# Fitting a helical minibinder to ribosomal protein uL24

A proline in a surface loop marks the middle of this site, with isoleucine and phenylalanine side chains from the binder gathered around it. It belongs to the large ribosomal subunit protein uL24 of Francisella tularensis subsp. holarctica, and lies in a patch of leucines and valines interspersed with lysines. Our binder has 75 residues and meets this patch mainly through helices 3 and 4.

Target sequence: MNRLKKGDDVIVIAGKDKGRRGVVKSFAKGGSLVLVEGINIVKKHIKPNPNRGIEGGVVEKELPVDASNVAIFNPATEKADRVGYKFVDEKKVRYFKSNGELVDL

Starting binder: DSEEERERITERLIERMMRAVEQGDAEDFIRAIRELERVSDEVIEVFMYVWDRLAGEGRGYIFFSFLDEYFELEQ

In silico complex, binder last:
């Protein structure tokens, strides 16, 4: 299980966008596909075609990436990190493994 | 062999996705994605391939609309 959630600040650790950061938008395929803002951007220039109602311009959007290619970003260490679970007051909470700080404040 | 069969099925699923966009059939597009997930380890590469072909035909917006719908259903 990838311990990421929507809204997490993540960094790409493999592939063409390695080193880039973004915020998780959504998941698919049981969590193995992830959409991350600004990551795996595709774009295409579309020529105008008034006969078909096509104005033209640049089509640009995120495609998903493999969840194994991203990791939680630890803002205190400014590096990729791992998420651990522990219990606080009988609630399961996420923490950054490198420094023990809670992911969700 | 199962690898060659999976590649053949993947090719058919790509064509199915292309037809679903042409026909405006988001449901069939999503069904093709789900079958693709079952037989292929290269789902993202297939998405990029299908997008590139559809965007070249001016249908990139339709592809993204259907893909957005897929992600909404997977929430």
């Amino acid at each position: 299980m990838n311990r990421l959630k929507k809204g997490d600040d993540v960094i790409v650790i493999a592939g063409k966008d390695k080193g880039r950061r973004g915020v998780v938008k959504s998941f698919a395929k049981g969590g193995s596909l992830v959409l991350v803002e600004g990551i795996n951007i595709v774009k295409k220039h579309i020529k105008p075609n008034p006969n078909r109602g096509i104005e033209g311009g640049v089509v640009e959007k995120e495609l998903p990436v493999d969840a194994s290619n991203v990791a939680i970003f630890n803002p205190a260490t400014e590096k990729a990190d791992r998420v651990g679970y522990k219990f606080v007051d009988e609630k399961k909470v996420r923490y950054f493994k490198s420094n023990g700080e809670l992911v969700d404040l | 062999d199962s690898e060659e069969e999976r590649e053949r099925i993947t090719e058919r699923l790509i064509e199915r996705m292309m037809r679903a966009v042409e026909q405006g059939d988001a449901e069939d597009f999503i069904r093709a994605i789900r079958e693709l997930e079952r037989v292929s380890d290269e789902v993202i590469e297939v998405f990029m391939y299908v997008w590139d072909r559809l965007a070249g035909e001016g249908r990139g917006y339709i592809f993204f609309s259907f893909l957005d719908e897929y992600f909404e259903l997977e929430q």

All structures and outcomes here are computed predictions, with no measured affinities behind them. Each variant is compared with the baseline, meaning the best design up to that point.

## 1. Phe64Leu

Swapping binder Phe64 for leucine makes the modelled interaction much weaker. From helix 4, the ring lies against target Val42, Val59, Lys61 and Leu63, whereas the leucine variant cannot be placed reliably on the target. Leucine is still hydrophobic, so the likely problem is that it is too small, or the wrong shape, to span this surface. Phe64 stays.

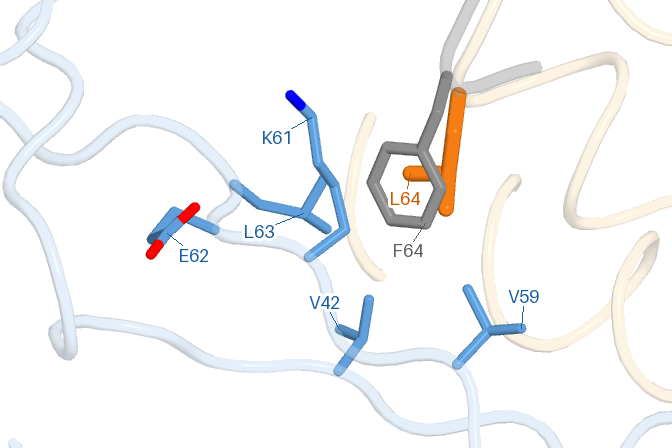
Phe64Leu, with the old side chain in gray, the new one in orange, and target residues including Val42, Val59 and Leu63 in blue. Only one of the repeated predictions is pictured each time, with dashes for its possible hydrogen bonds; the text goes by what most predictions agree on, which may be fewer bonds.

## 2. Trp51Phe

With Trp51Phe in binder helix 3, the modelled interaction gets stronger. Tryptophan rests on target Val42, Lys43 and Lys44; phenylalanine keeps Val42 and Lys44 but trades Lys43 for Val59. The smaller, wholly nonpolar ring probably settles better against the valines. This variant becomes the baseline.

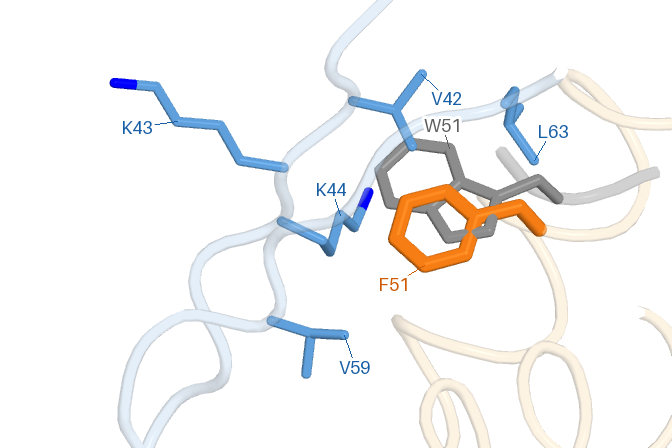
Trp51Phe beside target Val42, Lys43, Lys44 and Val59.

## 3. Ile44Val

Ile44Val, also in binder helix 3, leaves the modelled interaction about the same. Isoleucine touches target Leu33, Pro64, Val65 and Asp66, while valine, a carbon shorter, retains only Pro64 and Val65. The lost contacts seem to contribute little, but with nothing gained the baseline keeps isoleucine.

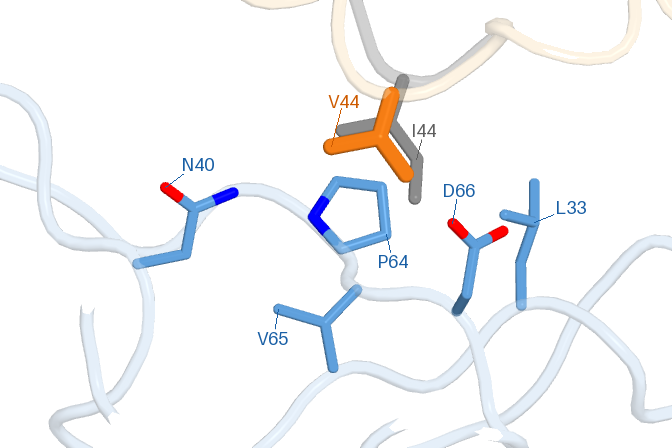
Ile44Val with target Leu33, Pro64, Val65 and Asp66.

## 4. Tyr70Gly

The swap Tyr70Gly weakens the modelled interaction sharply. The tyrosine, on binder helix 4, covers target Ala28, and without it no dependable bound arrangement emerges. Glycine both removes that packing and tends to destabilize a helix, so either effect could be responsible. The swap is dropped.

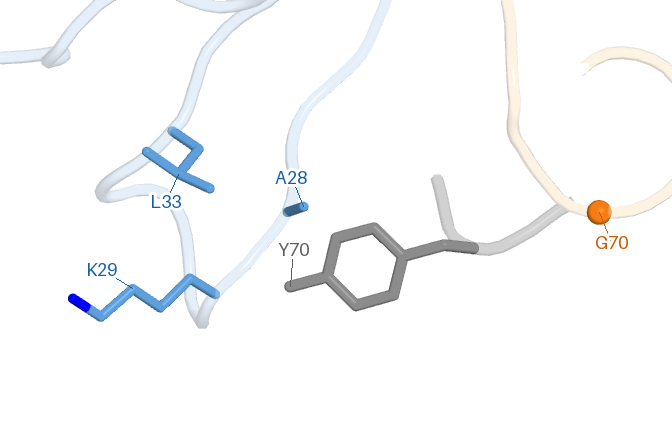
Tyr70Gly, superimposed on the earlier design's pose, near target Ala28, Lys29 and Leu33.

## 5. Gln23Glu

Gln23Glu makes no appreciable difference to the modelled interaction. Neither side chain at this position in binder helix 1 stays in contact with the target, so the new negative charge presumably has nothing to pair with. The baseline is unchanged.

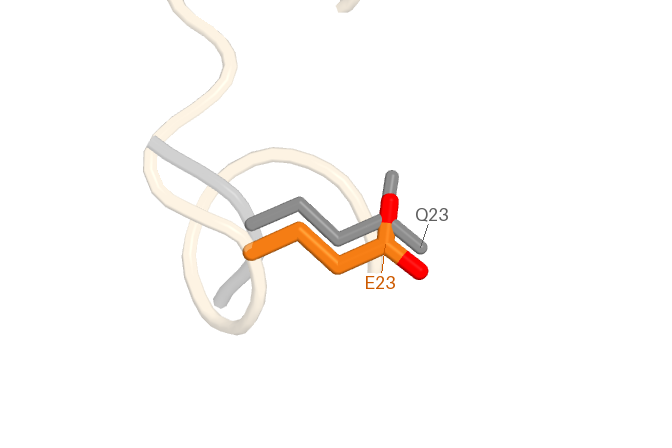
Gln23Glu, with no target residue near enough to draw.

## 6. Glu74Asn

When binder Glu74 becomes asparagine, the modelled interaction gets far weaker. At the end of helix 4, glutamate leans on target Ala28 and hydrogen-bonds to the backbone of target Lys29. With asparagine, the binder's placement becomes uncertain. A shorter, neutral side chain may be unable to make that backbone bond, and Glu74 is retained.

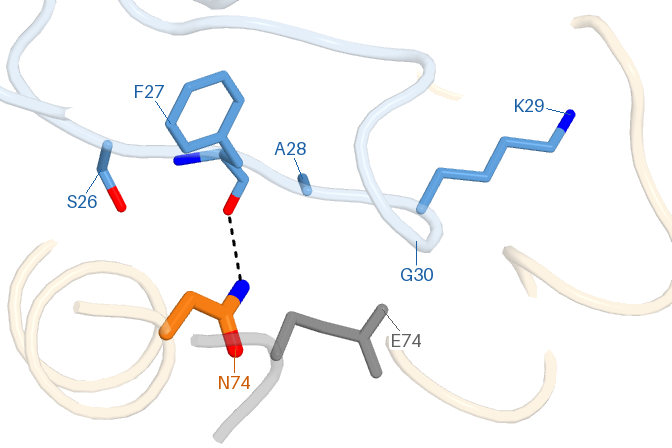
Glu74Asn alongside the target stretch from Ser26 to Gly30.

## 7. Phe71Tyr

Phe71Tyr adds just a hydroxyl to binder helix 4, and the modelled interaction becomes much weaker. Phenylalanine nestles among target Ser26, Phe27, Ala28, Leu35 and Pro64; the tyrosine variant has no trustworthy docked position. In such a largely nonpolar niche, the hydroxyl could crowd its neighbors or be buried without a hydrogen-bond partner. Phe71 stays.

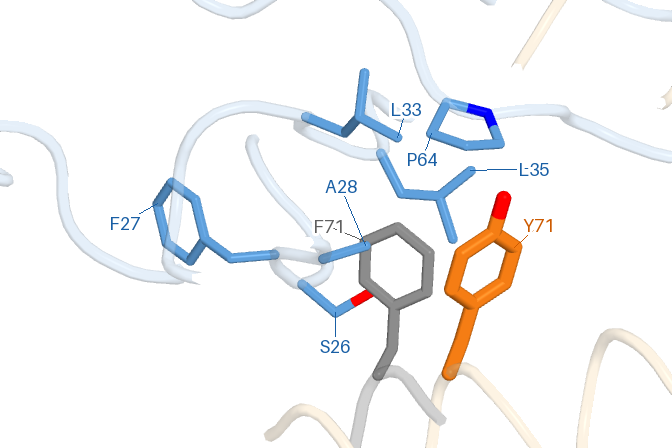
Phe71Tyr among target Phe27, Ala28, Leu35 and Pro64.

## 8. Phe71Glu

Putting glutamate at binder position 71 greatly weakens the modelled interaction. The ring that packed against target Phe27, Leu35 and Pro64 is gone, and the complex is again poorly defined. Stripping water from a carboxylate is costly, so this result and the tyrosine one together suggest a niche that disfavors polar groups. The baseline stands.

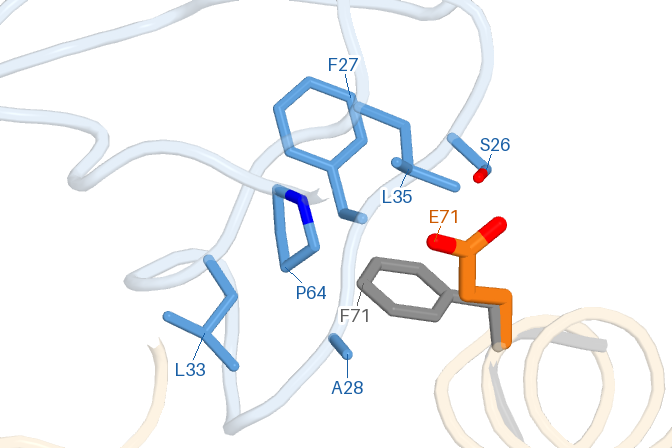
Phe71Glu, overlaid on the earlier design's pose, with target Phe27, Leu35 and Pro64.

## 9. Phe51Tyr, Asp68Glu and Phe71Met

This variant combines Phe51Tyr, Asp68Glu and Phe71Met, and the modelled interaction gets far weaker. In the baseline, binder Phe51 sits on target Val42, Lys44 and Val59, binder Asp68 forms a salt bridge with target Lys61, and binder Phe71 fills its niche. The variant's geometry is too uncertain to read new contacts from it.

Losing the ring at 71 is a reasonable suspect, given the earlier swaps there. However, the added hydroxyl at 51 or the longer acid at 68 could matter too, and their effects cannot be separated. None is carried forward.

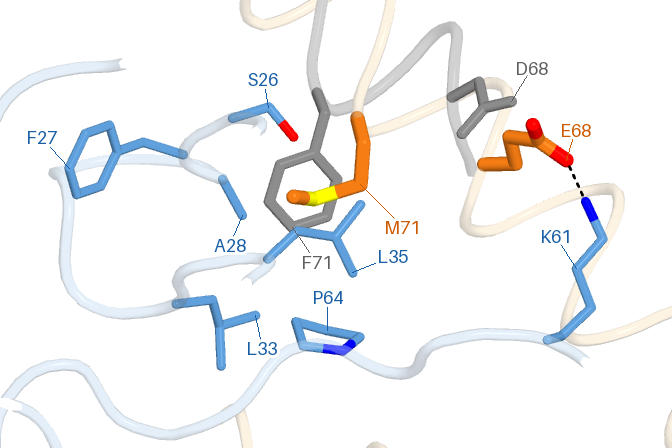
Phe71Met and Asp68Glu with target Phe27, Leu35, Lys61 and Pro64.

## 10. Ser40Thr, Leu54Met and Gly56Asp

Together, Ser40Thr, Leu54Met and Gly56Asp strengthen the modelled interaction. In binder helix 3, Gly56 only grazes target Lys44, whereas Asp56 forms a salt bridge with it. Thr40, in a binder loop, brushes target Lys29 where serine had no lasting contact, and binder position 54 makes no steady contact before or after. Elsewhere, binder Phe64 picks up target Glu60, and binder Phe63 loses target Leu63.

The new charge pair is the most plausible explanation, although no variant tests it alone. All three swaps enter the baseline.

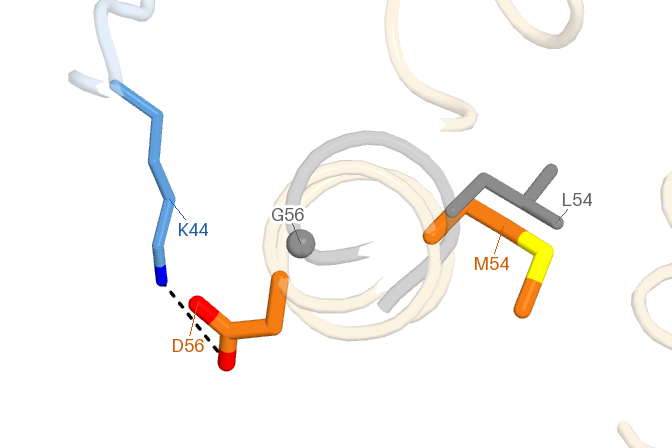
Gly56Asp and Leu54Met, shown with target Lys44.

## 11. Met48His

The modelled interaction gets stronger with Met48His in binder helix 3. Methionine lies against target Leu63; histidine keeps that contact and adds a hydrogen bond to target Asn40. Binder Phe63 also regains target Leu63, while binder Phe64 lets go of target Glu60. Histidine seems suited to a spot where a leucine adjoins an amide, since it offers a flat face to one and a ring nitrogen to the other. His48 is carried forward.

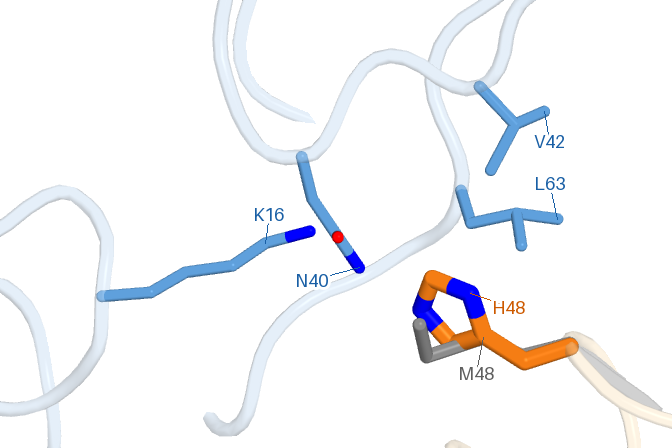
Met48His near target Lys16, Asn40, Val42 and Leu63.

## 12. Tyr70Glu

Replacing binder Tyr70 with glutamate leaves the modelled interaction much weaker. The aromatic cover over target Ala28 is removed, and the binder finds no convincing position. Glutamate is far more comfortable in a helix than glycine, so the two swaps here point to the missing ring as their shared problem. Tyr70 stays.

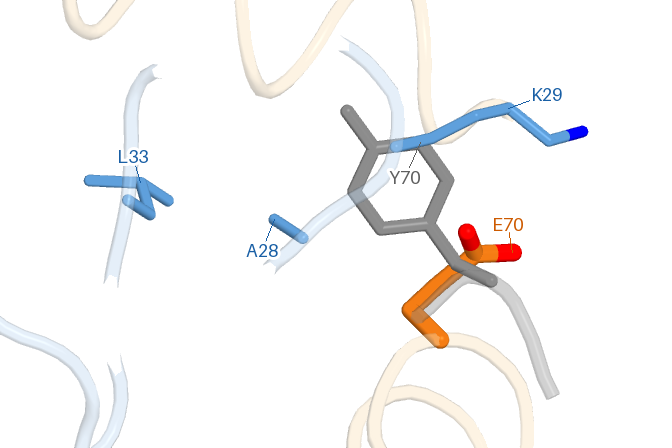
Tyr70Glu beside target Ala28, Lys29 and Leu33.

## 13. Arg31Ala

After Arg31Ala in binder helix 2, the modelled interaction is essentially unchanged. Neither residue has a persistent contact with the target. Binder Gln75 stops touching target Ser26, apparently at little cost, and the baseline keeps its arginine.

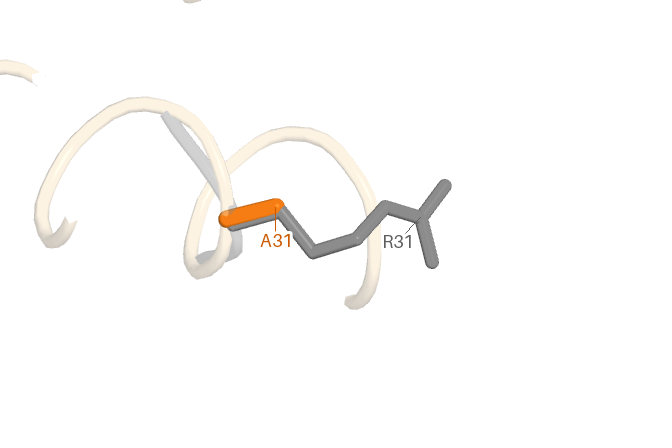
Arg31Ala, with no target residue within drawing range.

## 14. Ile9Leu, Glu37Ala and Ile44Val

Combining Ile9Leu, Glu37Ala and Ile44Val makes the modelled interaction weaker. Binder position 9, in helix 1, has no steady target contact either way, and position 37, in helix 2, still touches target Lys29 as alanine. Binder Val44 keeps target Val65 but gives up Leu33, Pro64 and Asp66. Meanwhile binder Phe47 gains target Leu33, and binder Gln75 loses target Ser26.

Removing an acid beside a lysine may cost some attraction, and the leucine could alter the binder's internal packing, but this variant cannot assign the loss. All three swaps are set aside.

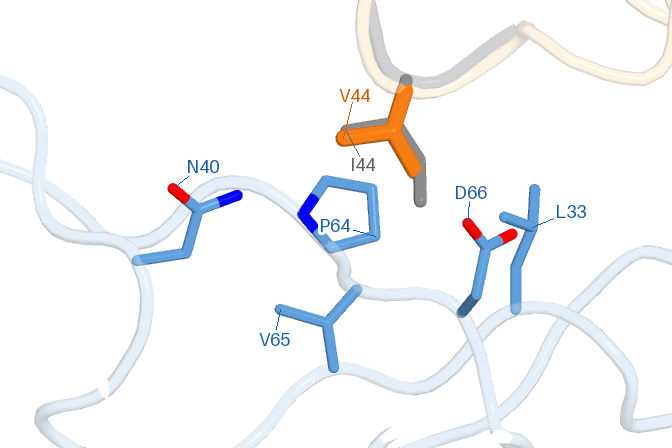
Ile44Val from the combined variant, with target Leu33, Pro64, Val65 and Asp66.

## 15. Ile44Val

On its own in the current baseline, Ile44Val leaves the modelled interaction roughly where it was. Valine again holds only target Val65, and binder Gln75 again parts from target Ser26. Those losses appear tolerable, so the previous variant's decline probably comes from Ile9Leu, Glu37Ala or the combination of swaps. Isoleucine remains.

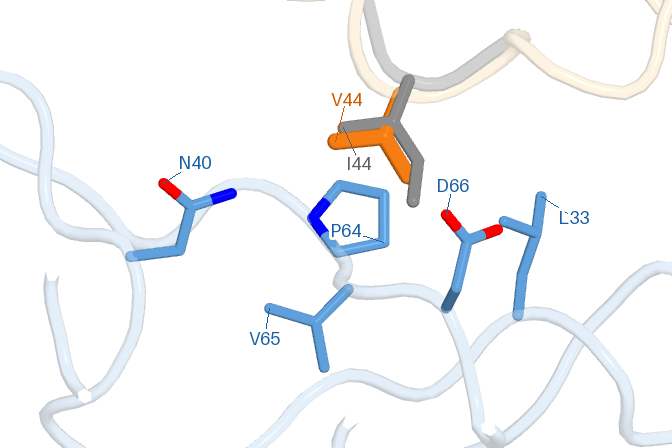
Ile44Val as a single swap, near target Leu33, Pro64, Val65 and Asp66.

## 16. Phe47Trp

Enlarging binder Phe47 to tryptophan makes the modelled interaction far weaker. Both rings reach target Pro64 from helix 3, but with tryptophan, binder Phe63 and Phe64 both lose target Leu63. The bulkier indole may wedge the surfaces apart, preserving its own contact at the expense of those on helix 4. Phe47 is kept.

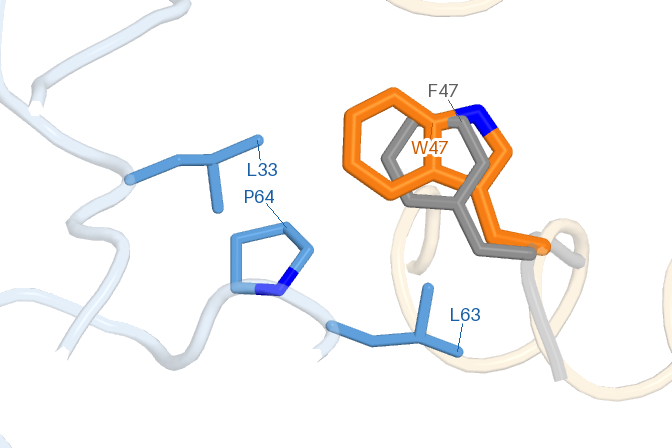
Phe47Trp against target Leu33, Leu63 and Pro64.

## What this target wants from a binder

The best design is variant 11, which carries Ser40Thr, Met48His, Trp51Phe, Leu54Met and Gly56Asp. Its modelled interaction is much stronger than the starting binder's, and its interface is predicted with confidence.

Final binder: DSEEERERITERLIERMMRAVEQGDAEDFIRAIRELERVTDEVIEVFHYVFDRMADEGRGYIFFSFLDEYFELEQ

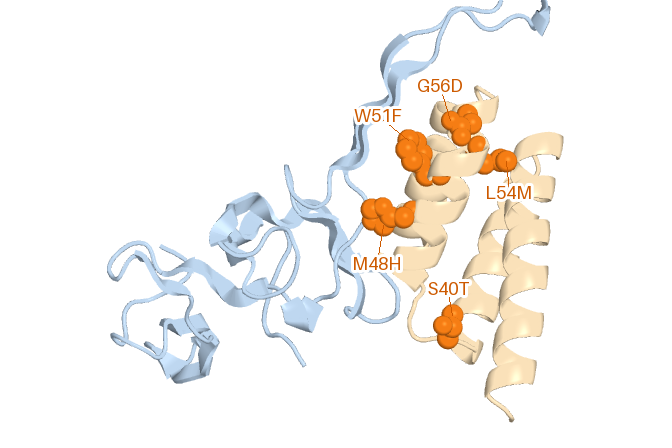
The whole final complex, with the target in pale blue, the binder in pale orange, and side chains that differ from the start as orange spheres.

The predictions favor a binder face built from closely fitted aromatic rings. On helix 4, Phe64 spans target Val42, Val59 and Leu63, Tyr70 covers target Ala28, and Phe71 occupies the niche by target Phe27, Leu35 and Pro64. On helix 3, phenylalanine is preferred to tryptophan at both 47 and 51, while position 44 accepts isoleucine or valine.

Around that core, the models favor polar side chains with a partner in reach: binder His48 for target Asn40, and binder Glu74 for the backbone of target Lys29. The final design also pairs binder Asp52 and Asp56 with target Lys44, and binder Asp68 with target Lys61, though none of these salt bridges is tested alone.

The predictions argue against removing the binder's rings at 64 or 70, adding polarity at 71, enlarging 47, or putting a short amide at 74. Single swaps away from the interface, at 23 and 31, offer no predicted gain.